# Tuning a minibinder against the PdxT subunit of pyridoxal 5'-phosphate synthase

The starting design is a 71-residue helical minibinder that sits against PdxT mainly through its first two helices. The complexes described here are models, and every binding outcome is a prediction drawn from them, with nothing measured.

Target sequence: MAFGTGGGDAGGRGHGAGEDRPRVGVLALQGDVSEHLDYFRRAGAAVRPVRVPLDLEGLEGLVLPGGESTAIGRLMERAGLLAAVAERSRRGDLALFGTCAGLILLARQVEGGQPPRLGLLDLAVVRNGYGRQVDSFEADLEVPALGDAPVRALFIRAPVVESTGAGVEVLARFRGRPVLVRQGRCMASTFHPELGEDLRVARLFLSLLAA

Starting binder: QDDDDDLDDEDDEDRRRRIYRIILKAIRFARKRGRSDRKTFRIALILLRSSDDEDINDEEIERIFRSLIRR

Here is the predicted structure of the unmutated complex.
């Protein structure tokens, strides 16, 4: 029963040295940048914006936020970030997480336009695949990798994943379509986790970071 | 001022109308679903950022949102 035991002695994890926090960049060229910085900071990461290849120094992960995927892709190309991020990812020393437009930027195949992009996930996607009539909606997702509580996912002009390659692990589906996926150290969602209070999606990404 | 100033004003007015329409749509949708004003504002921002609209800073969007949610 009881109160016992003076609580908290299990070791206040939030009070460790800040210097041991995962180092995560958020691509800061266009889109939902501040929302992602806040989300990953709340999940325990040391965060900073990334605008040029030099900003990648010392980072363990890079988050590609939602926004306008063609604009982001062109800005990344102009800044030299497509080549720099691809090289770091090929070497295995930078994990990637893309949300909404960020998933489009990671997808190998994109219907309805081919923005400059990383193409590191074996996905075929359709932009705005729920149609113009549906601006946004929410759904509860079963995500066994995150436990029994469903993830309340917010979809905003979301892409639809039409197919995945054999190496892609599907972590969640909505109406039969993949909406949260992982391949190696790349993770992507069609929905926006950064607008909610549920930090489990961010923490899953942080678990992919290499030492 | 030359003709470029007149064209710029017209483009700004068209852009502002699109922003108003997107924000109003988000407000109507949120009211049908019981969403908070804060969540509605965040969704409206994401909708605006996912389009090809010109940059409008978040302060301006927030002022427009506040004026529309109170009507």
């Amino acid at each position: 029963m009881a109160f016992g035991t003076g609580g908290g002695d299990a070791g206040g994890r939030g009070h460790g040295a800040g210097e041991d926090r995962p180092r995560v960049g958020v691509l800061a060229l266009q889109g939902d940048v501040s929302e992602h910085l806040d989300y990953f900071r709340r999940a325990g990461a040391a965060v900073r914006p990334v605008r040029v290849p030099l900003d990648l120094e010392g980072l363990e992960g890079l988050v590609l936020p939602g926004g306008e995927s063609t604009a982001i892709g062109r800005l990344m190309e102009r800044a030299g970030l497509l080549a720099a991020v691809a090289e770091r990812s090929r070497r295995g020393d930078l994990a990637l997480f893309g949300t909404c437009a960020g998933l489009i930027l990671l997808a190998r195949q994109v219907e309805g336009g081919q923005p400059p992009r990383l193409g590191l996930l074996d996905l075929a996607v359709v932009r705005n695949g729920y149609g113009r009539q549906v601006d946004s909606f929410e759904a509860d997702l079963e995500v066994p990798a995150l436990g029994d509580a469903p993830v309340r996912a917010l979809f905003i002009r979301a892409p639809v994943v039409e197919s995945t390659g054999a190496g892609v692990e599907v972590l969640a589906r909505f109406r039969g379509r993949p909406v949260l996926v992982r391949q190696g150290r790349c993770m992507a969602s069609t929905f926006h986790p950064e607008l909610g209070e549920d930090l489990r999606v961010a923490r899953l990404f942080l678990s992919l970071l290499a030492a | 001022q030359d003709d470029d100033d007149d064209l710029d004003d017209e483009d700004d007015e068209d852009r502002r109308r699109r922003i108003y329409r997107i924000i109003l749509k988000a407000i109507r949708f949120a009211r049908k679903r019981g969403r908070s004003d804060r969540k509605t504002f965040r969704i409206a921002l994401i909708l605006l950022r996912s389009s090809d609209d010109e940059d409008i800073n978040d302060e301006e969007i927030e002022r427009i949102f506040r004026s529309l949610i109170r009507r």

Helix 1 of the binder lies by a target strand, where K25 forms a salt bridge with target D135 and F29 rests on target S136. Along helix 2, R42 touches target L195, I43 meets target L154 and I156, I46 fits among target D32, I156, H192 and L195, and L47 lies against target D135, I156 and R157.

Binder R49 forms salt bridges with target D32 and E35, touches G31 and makes a backbone hydrogen bond to Q30. Like charges also come close, with binder R33 near target R152 and binder D52 near target E68.

Each mutant is made from the parent sequence, meaning the best design so far, and compared with it.

## Helices 2 and 3 around target D32 and E35

In comparison to the parent sequence, the binder carrying R42F+I43V+R49M+S51F shows a loss of predicted affinity. It cannot be placed reliably on the target, so there are no new contacts to read. The replacements remove the charge that pairs with target D32 and E35, shorten the side chain on target L154 and I156, and put aromatic rings by target L195 and at binder position 51, which only grazed target E68. Any of these could contribute, and the starting design remains the parent.

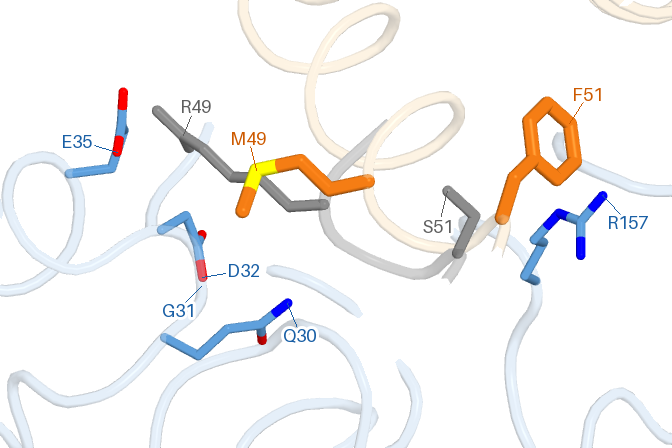
R49M and S51F near target Q30, G31, D32, E35 and R157, with old side chains in gray, new ones in orange and target residues in blue. The close-ups each come from a single predicted structure, whose polar contacts are dashed; a bond that most other predictions lack is treated as absent in the text.

With D58R, the predicted affinity stays about where it was. Binder D58, in helix 3, has no lasting contact with the target, whereas arginine reaches target E35 and forms a salt bridge. The like-charge approaches at binder R33 and D52 also disappear. This looks favorable, so the contacts do not explain the flat result, though exposed salt bridges often gain little over contact with water. D58R is not kept.

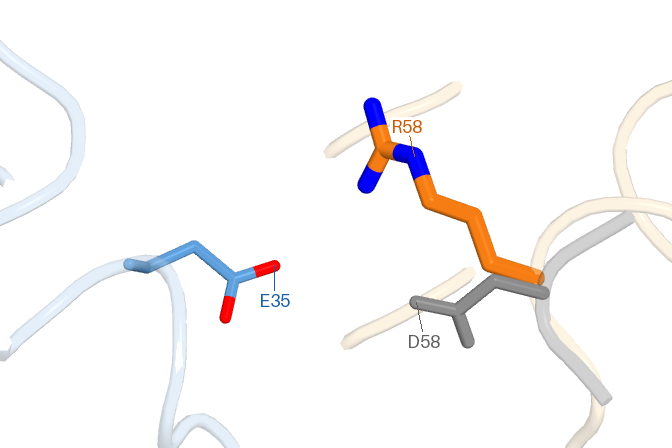
D58R shown with target E35.

Upon I46A, the complex is predicted to form more readily. Isoleucine touches target D32, I156, H192 and L195, while alanine keeps only I156. Binder I43 also loses touch with target I156, and binder R33 no longer sits close to target R152.

A plausible reading is that the branched side chain crowds a partly polar site, and a methyl group lets helix 2 settle more comfortably. Having more contacts does not always mean a better fit. The I46A mutant becomes the parent sequence.

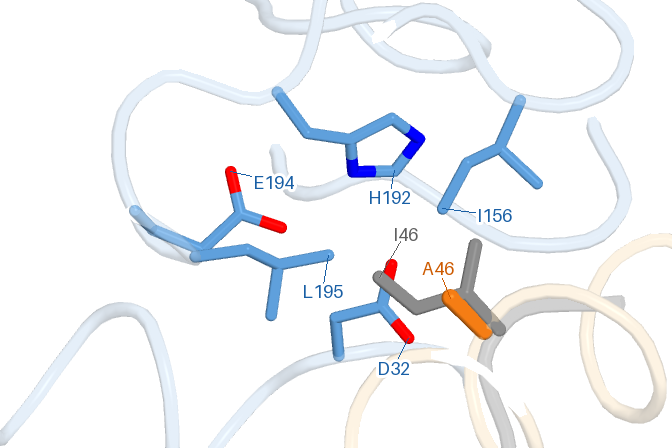
I46A among target D32, I156, H192, E194 and L195.

## Along helix 2 and into the next loop

R49Y is expected to weaken binding. In the current parent, R49 lies against target G31 and D32, forms salt bridges with D32 and E35, and makes backbone hydrogen bonds with Q30 and E68. Tyrosine preserves the packing and the backbone bonds but has no charge to offer the carboxylates. The missing salt bridges are the likely cost, and arginine stays.

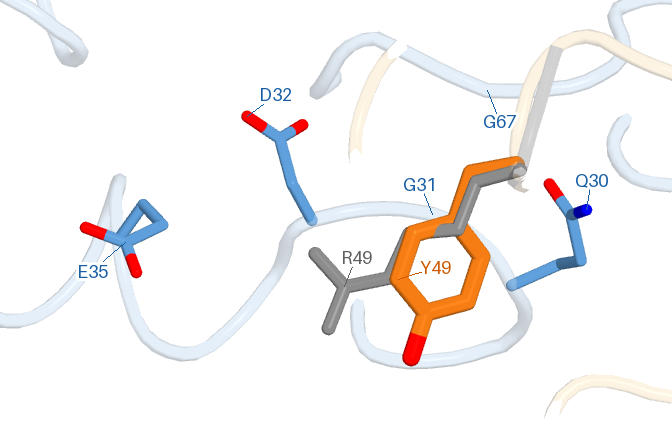
R49Y beside target Q30, G31, D32, E35 and G67.

The binder carrying A46R shows a large loss of predicted affinity relative to the parent sequence. Alanine's small contact with target I156 gives way to a model with no dependable binding position. Although target D32 is nearby as a possible partner, arginine probably needs more room than this site has. That fits the earlier preference for alanine over isoleucine, and A46 is retained.

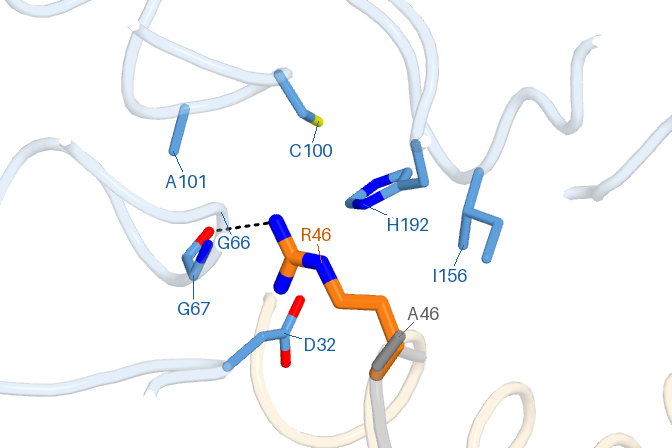
A46R with target D32, G66, G67, C100, A101, I156 and H192.

With D52P, the modeled affinity is essentially unchanged. Binder D52, in the loop after helix 2, only brushes target E68 in this parent, and proline makes similarly faint contact with target E68 and R157. Removing the charge and stiffening the backbone seem to matter little at this edge of the interface. The parent keeps D52.

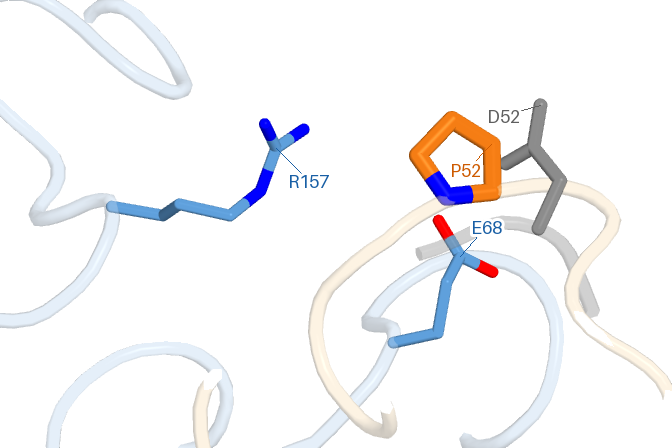
D52P near target E68 and R157.

Upon R49K, the complex is predicted to form less readily. Lysine keeps the backbone hydrogen bond to target Q30, still touches G31 and adds a hydrogen bond to the G31 backbone. However, the salt bridges to target D32 and E35 are gone, as is the backbone bond with E68. Elsewhere, binder D52 gains a backbone hydrogen bond to target Q30, and binder A46 leaves target I156.

Positive charge alone is evidently not enough. Arginine's longer reach and broad guanidinium group probably let it engage both acids in a way lysine cannot. R49K is dropped.

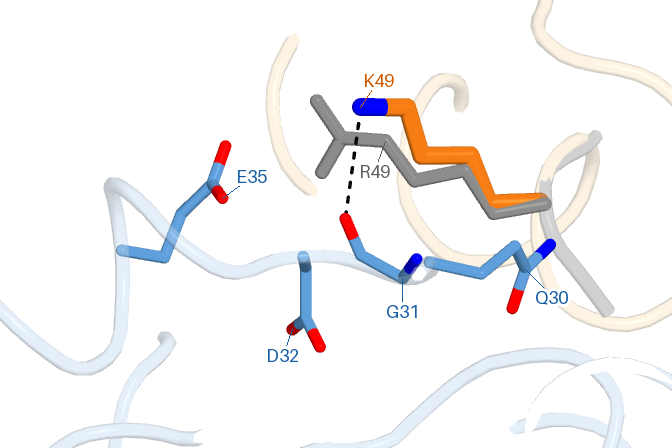
R49K with target Q30, G31, D32 and E35.

I43N is expected to weaken binding severely. The parent's isoleucine rests against target L154, while the asparagine mutant finds no convincing placement. An amide facing a hydrophobic patch gives up water without gaining good hydrogen-bond partners, and asparagine is also a poorer helix former. Either effect could be at work, and I43 stays.

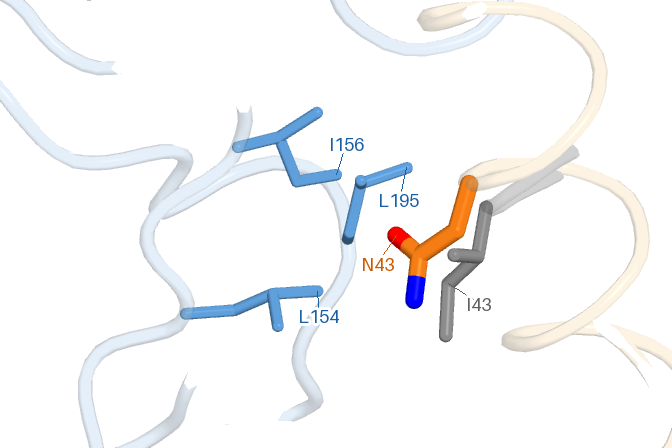
I43N, with the mutant laid onto the earlier design's pose, near target L154, I156 and L195.

Compared with the parent sequence, the binder carrying R49E shows a steep drop in predicted affinity. The modeled complex is too uncertain to assign contacts. Glutamate would put a negative charge where arginine pairs with target D32 and E35, so attraction presumably turns into repulsion. The parent is unchanged.

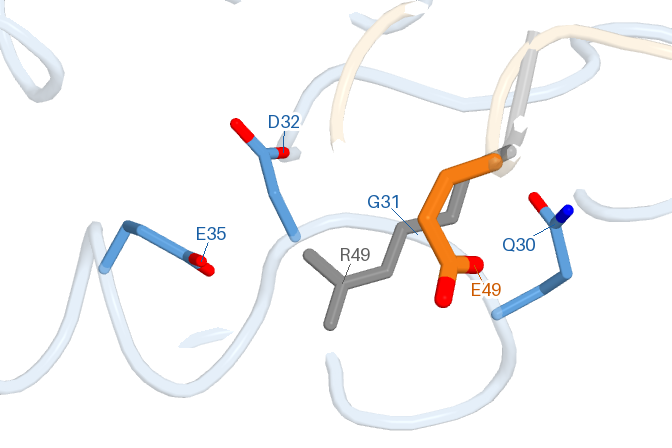
R49E next to target Q30, G31, D32 and E35.

## The target strand at E138 and the sites alongside it

With L24R+R33Q+R35Y+L47E, the predicted affinity falls sharply. No well-defined complex emerges. In the parent, binder R33 and R35 each form a salt bridge with target E138, binder L47 lies against target D135, I156 and R157, and binder L24 has no consistent target contact.

The mutant removes both positive partners of target E138 and brings an acid close to target D135. L24R might also disturb the binder's own fold. These effects cannot be separated, and none of the replacements is kept.

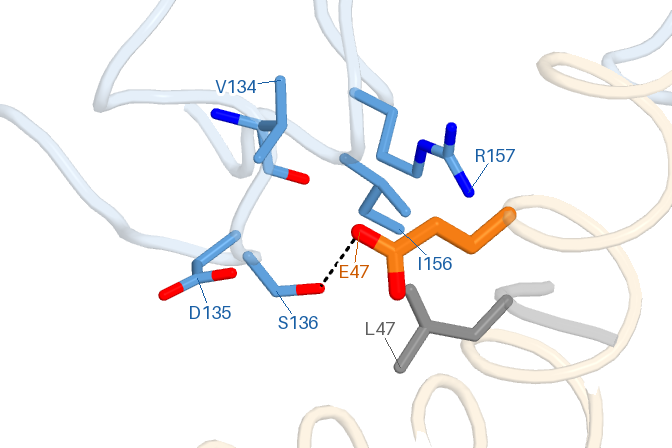
L47E with target V134, D135, S136, I156 and R157.

Upon R49L, the complex is predicted to form far less readily. As with glutamate, the binder has no trustworthy position on the target. Leucine can neither pair with target D32 and E35 nor offer them side-chain hydrogen bonds, and may simply shield them from water. Together with the tyrosine, lysine and glutamate mutants, this suggests a specific need for arginine, which the parent retains.

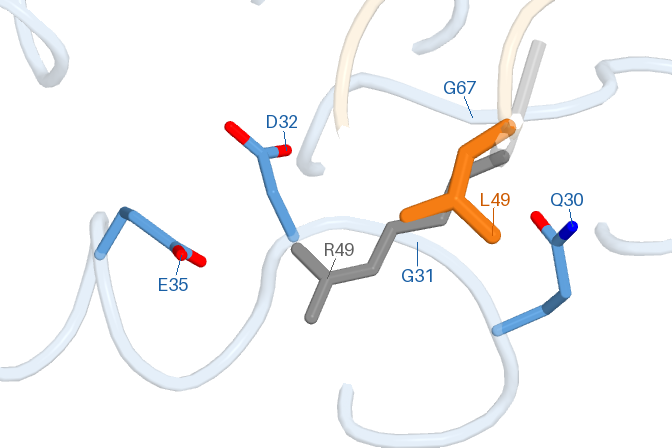
R49L beside target Q30, G31, D32, E35 and G67.

R35H is expected to improve binding greatly. In the loop between binder helices 1 and 2, the salt bridge from R35 to target E138 becomes a hydrogen bond from histidine, and binder R33 now nestles against that same glutamate.

The compact ring may hold the acid with less flexibility to lose, while reducing the crowding of positive charges in this part of the binder. That is an inference, since the contact changes look modest for so large a gain. R35H joins I46A in the parent sequence.

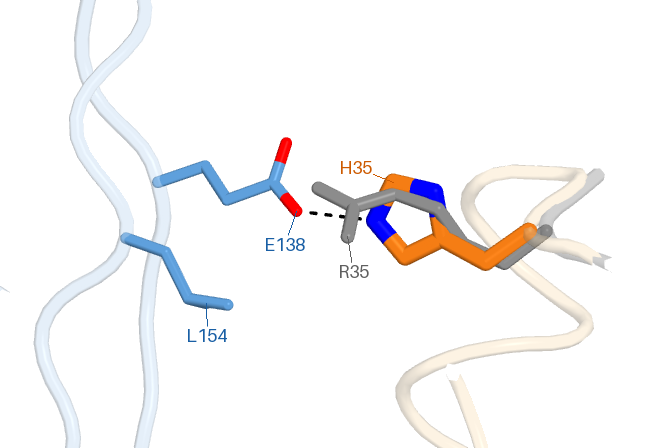
R35H with target E138 and L154.

Against this new parent, the binder carrying F29M shows a loss of predicted affinity. Phenylalanine now spreads across target S136, F137, E138 and L154, whereas methionine reaches only S136. Both are hydrophobic, but a flat, rigid ring seems to cover this strand surface better than a thin, flexible chain. F29 stays.

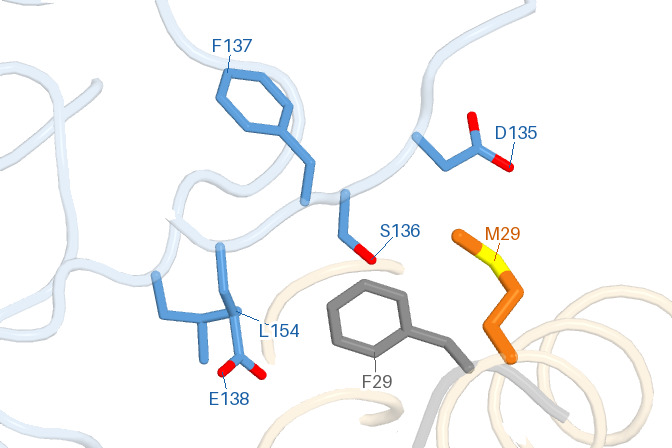
F29M against target D135, S136, F137, E138 and L154.

## Helix 2 and its loop near target E68 and R157

With D52R, the computed affinity holds roughly steady. Binder D52 sits near the like charge of target E68, and arginine replaces that approach with a packing contact, though no salt bridge appears. As with proline, changing this probably exposed position makes little difference. The replacement is not carried forward.

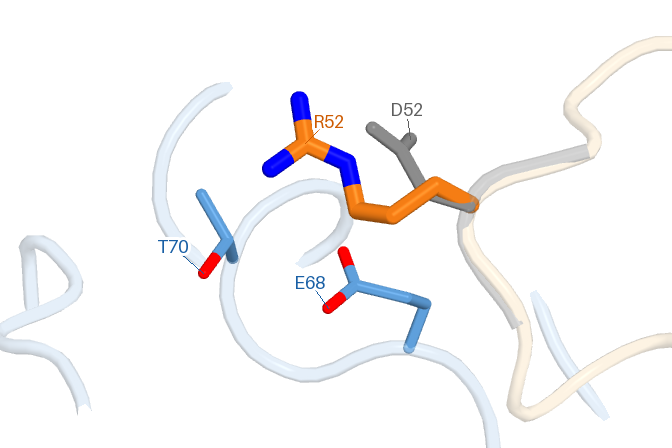
D52R near target E68 and T70.

Upon R42K+L47Q+S51R+E54V, the complex is predicted to form more readily. Binder K42 keeps the packing and salt bridge that R42 makes with target E35 in the parent. Q47 preserves leucine's contacts with target I156 and R157 and adds a hydrogen bond to target S136. Binder position 51 trades a faint touch on target E68 for contact with target R157, at the price of bringing like charges together. Position 54 has no regular target contact before or after.

Glutamine plausibly suits a site that mixes polar and nonpolar groups, but no replacement here is tested alone, so none can take the credit. All are kept.

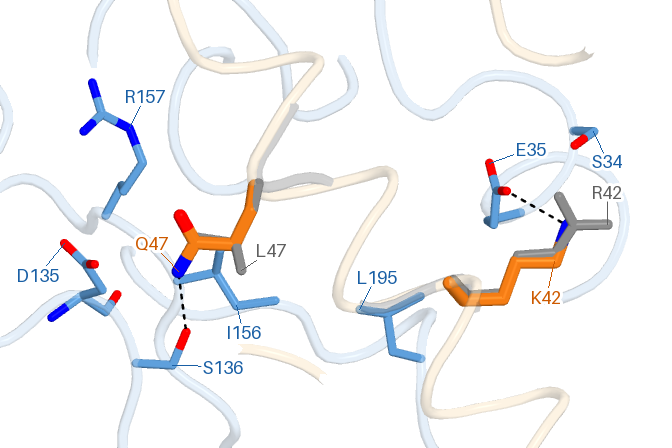
L47Q and R42K with target S34, E35, D135, S136, I156, R157 and L195.

## The resulting interface

The best design overall carries R35H+R42K+I46A+L47Q+S51R+E54V. It is predicted to bind far better than the starting design, and its interface is modeled with confidence.

Final binder: QDDDDDLDDEDDEDRRRRIYRIILKAIRFARKRGHSDRKTFKIALAQLRSRDDVDINDEEIERIFRSLIRR

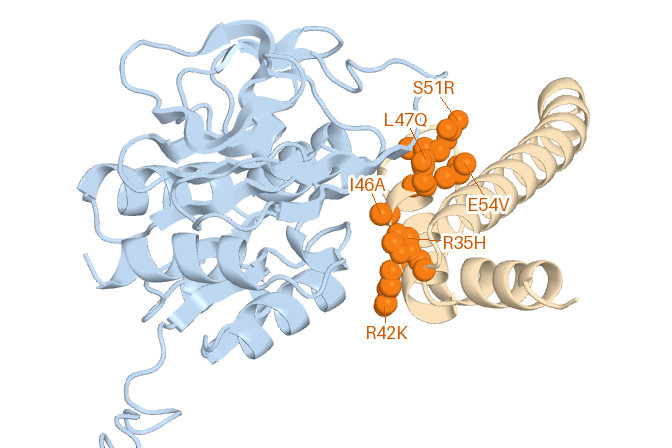
The whole final complex, with the target in pale blue, the binder in pale orange and side chains that differ from the start as orange spheres.

## What PdxT wants from a binder

The predictions favor arginine at binder position 49 to engage target D32 and E35, and a small side chain at position 46 against target I156. They also favor hydrophobic cover for the target strands, with an aromatic ring at binder position 29 over S136, F137 and L154, and isoleucine at position 43 against L154 and I156. At binder position 35, histidine is strongly preferred to arginine as a partner for target E138.

Around these positions, the final model pairs binder K25 with target D135 and binder K42 with target E35, and has hydrogen bonds from binder Q47 to target S136 and from binder S50 to target R157. These contacts are compatible with good predicted binding, but their individual value is untested.

The models argue against bulk at binder position 46, asparagine at 43, methionine at 29 and every substitute tried at 49, especially an acid or leucine. The replacements tried at binder positions 52 and 58 bring no clear predicted gain, even where they add a salt bridge or remove a like-charge approach.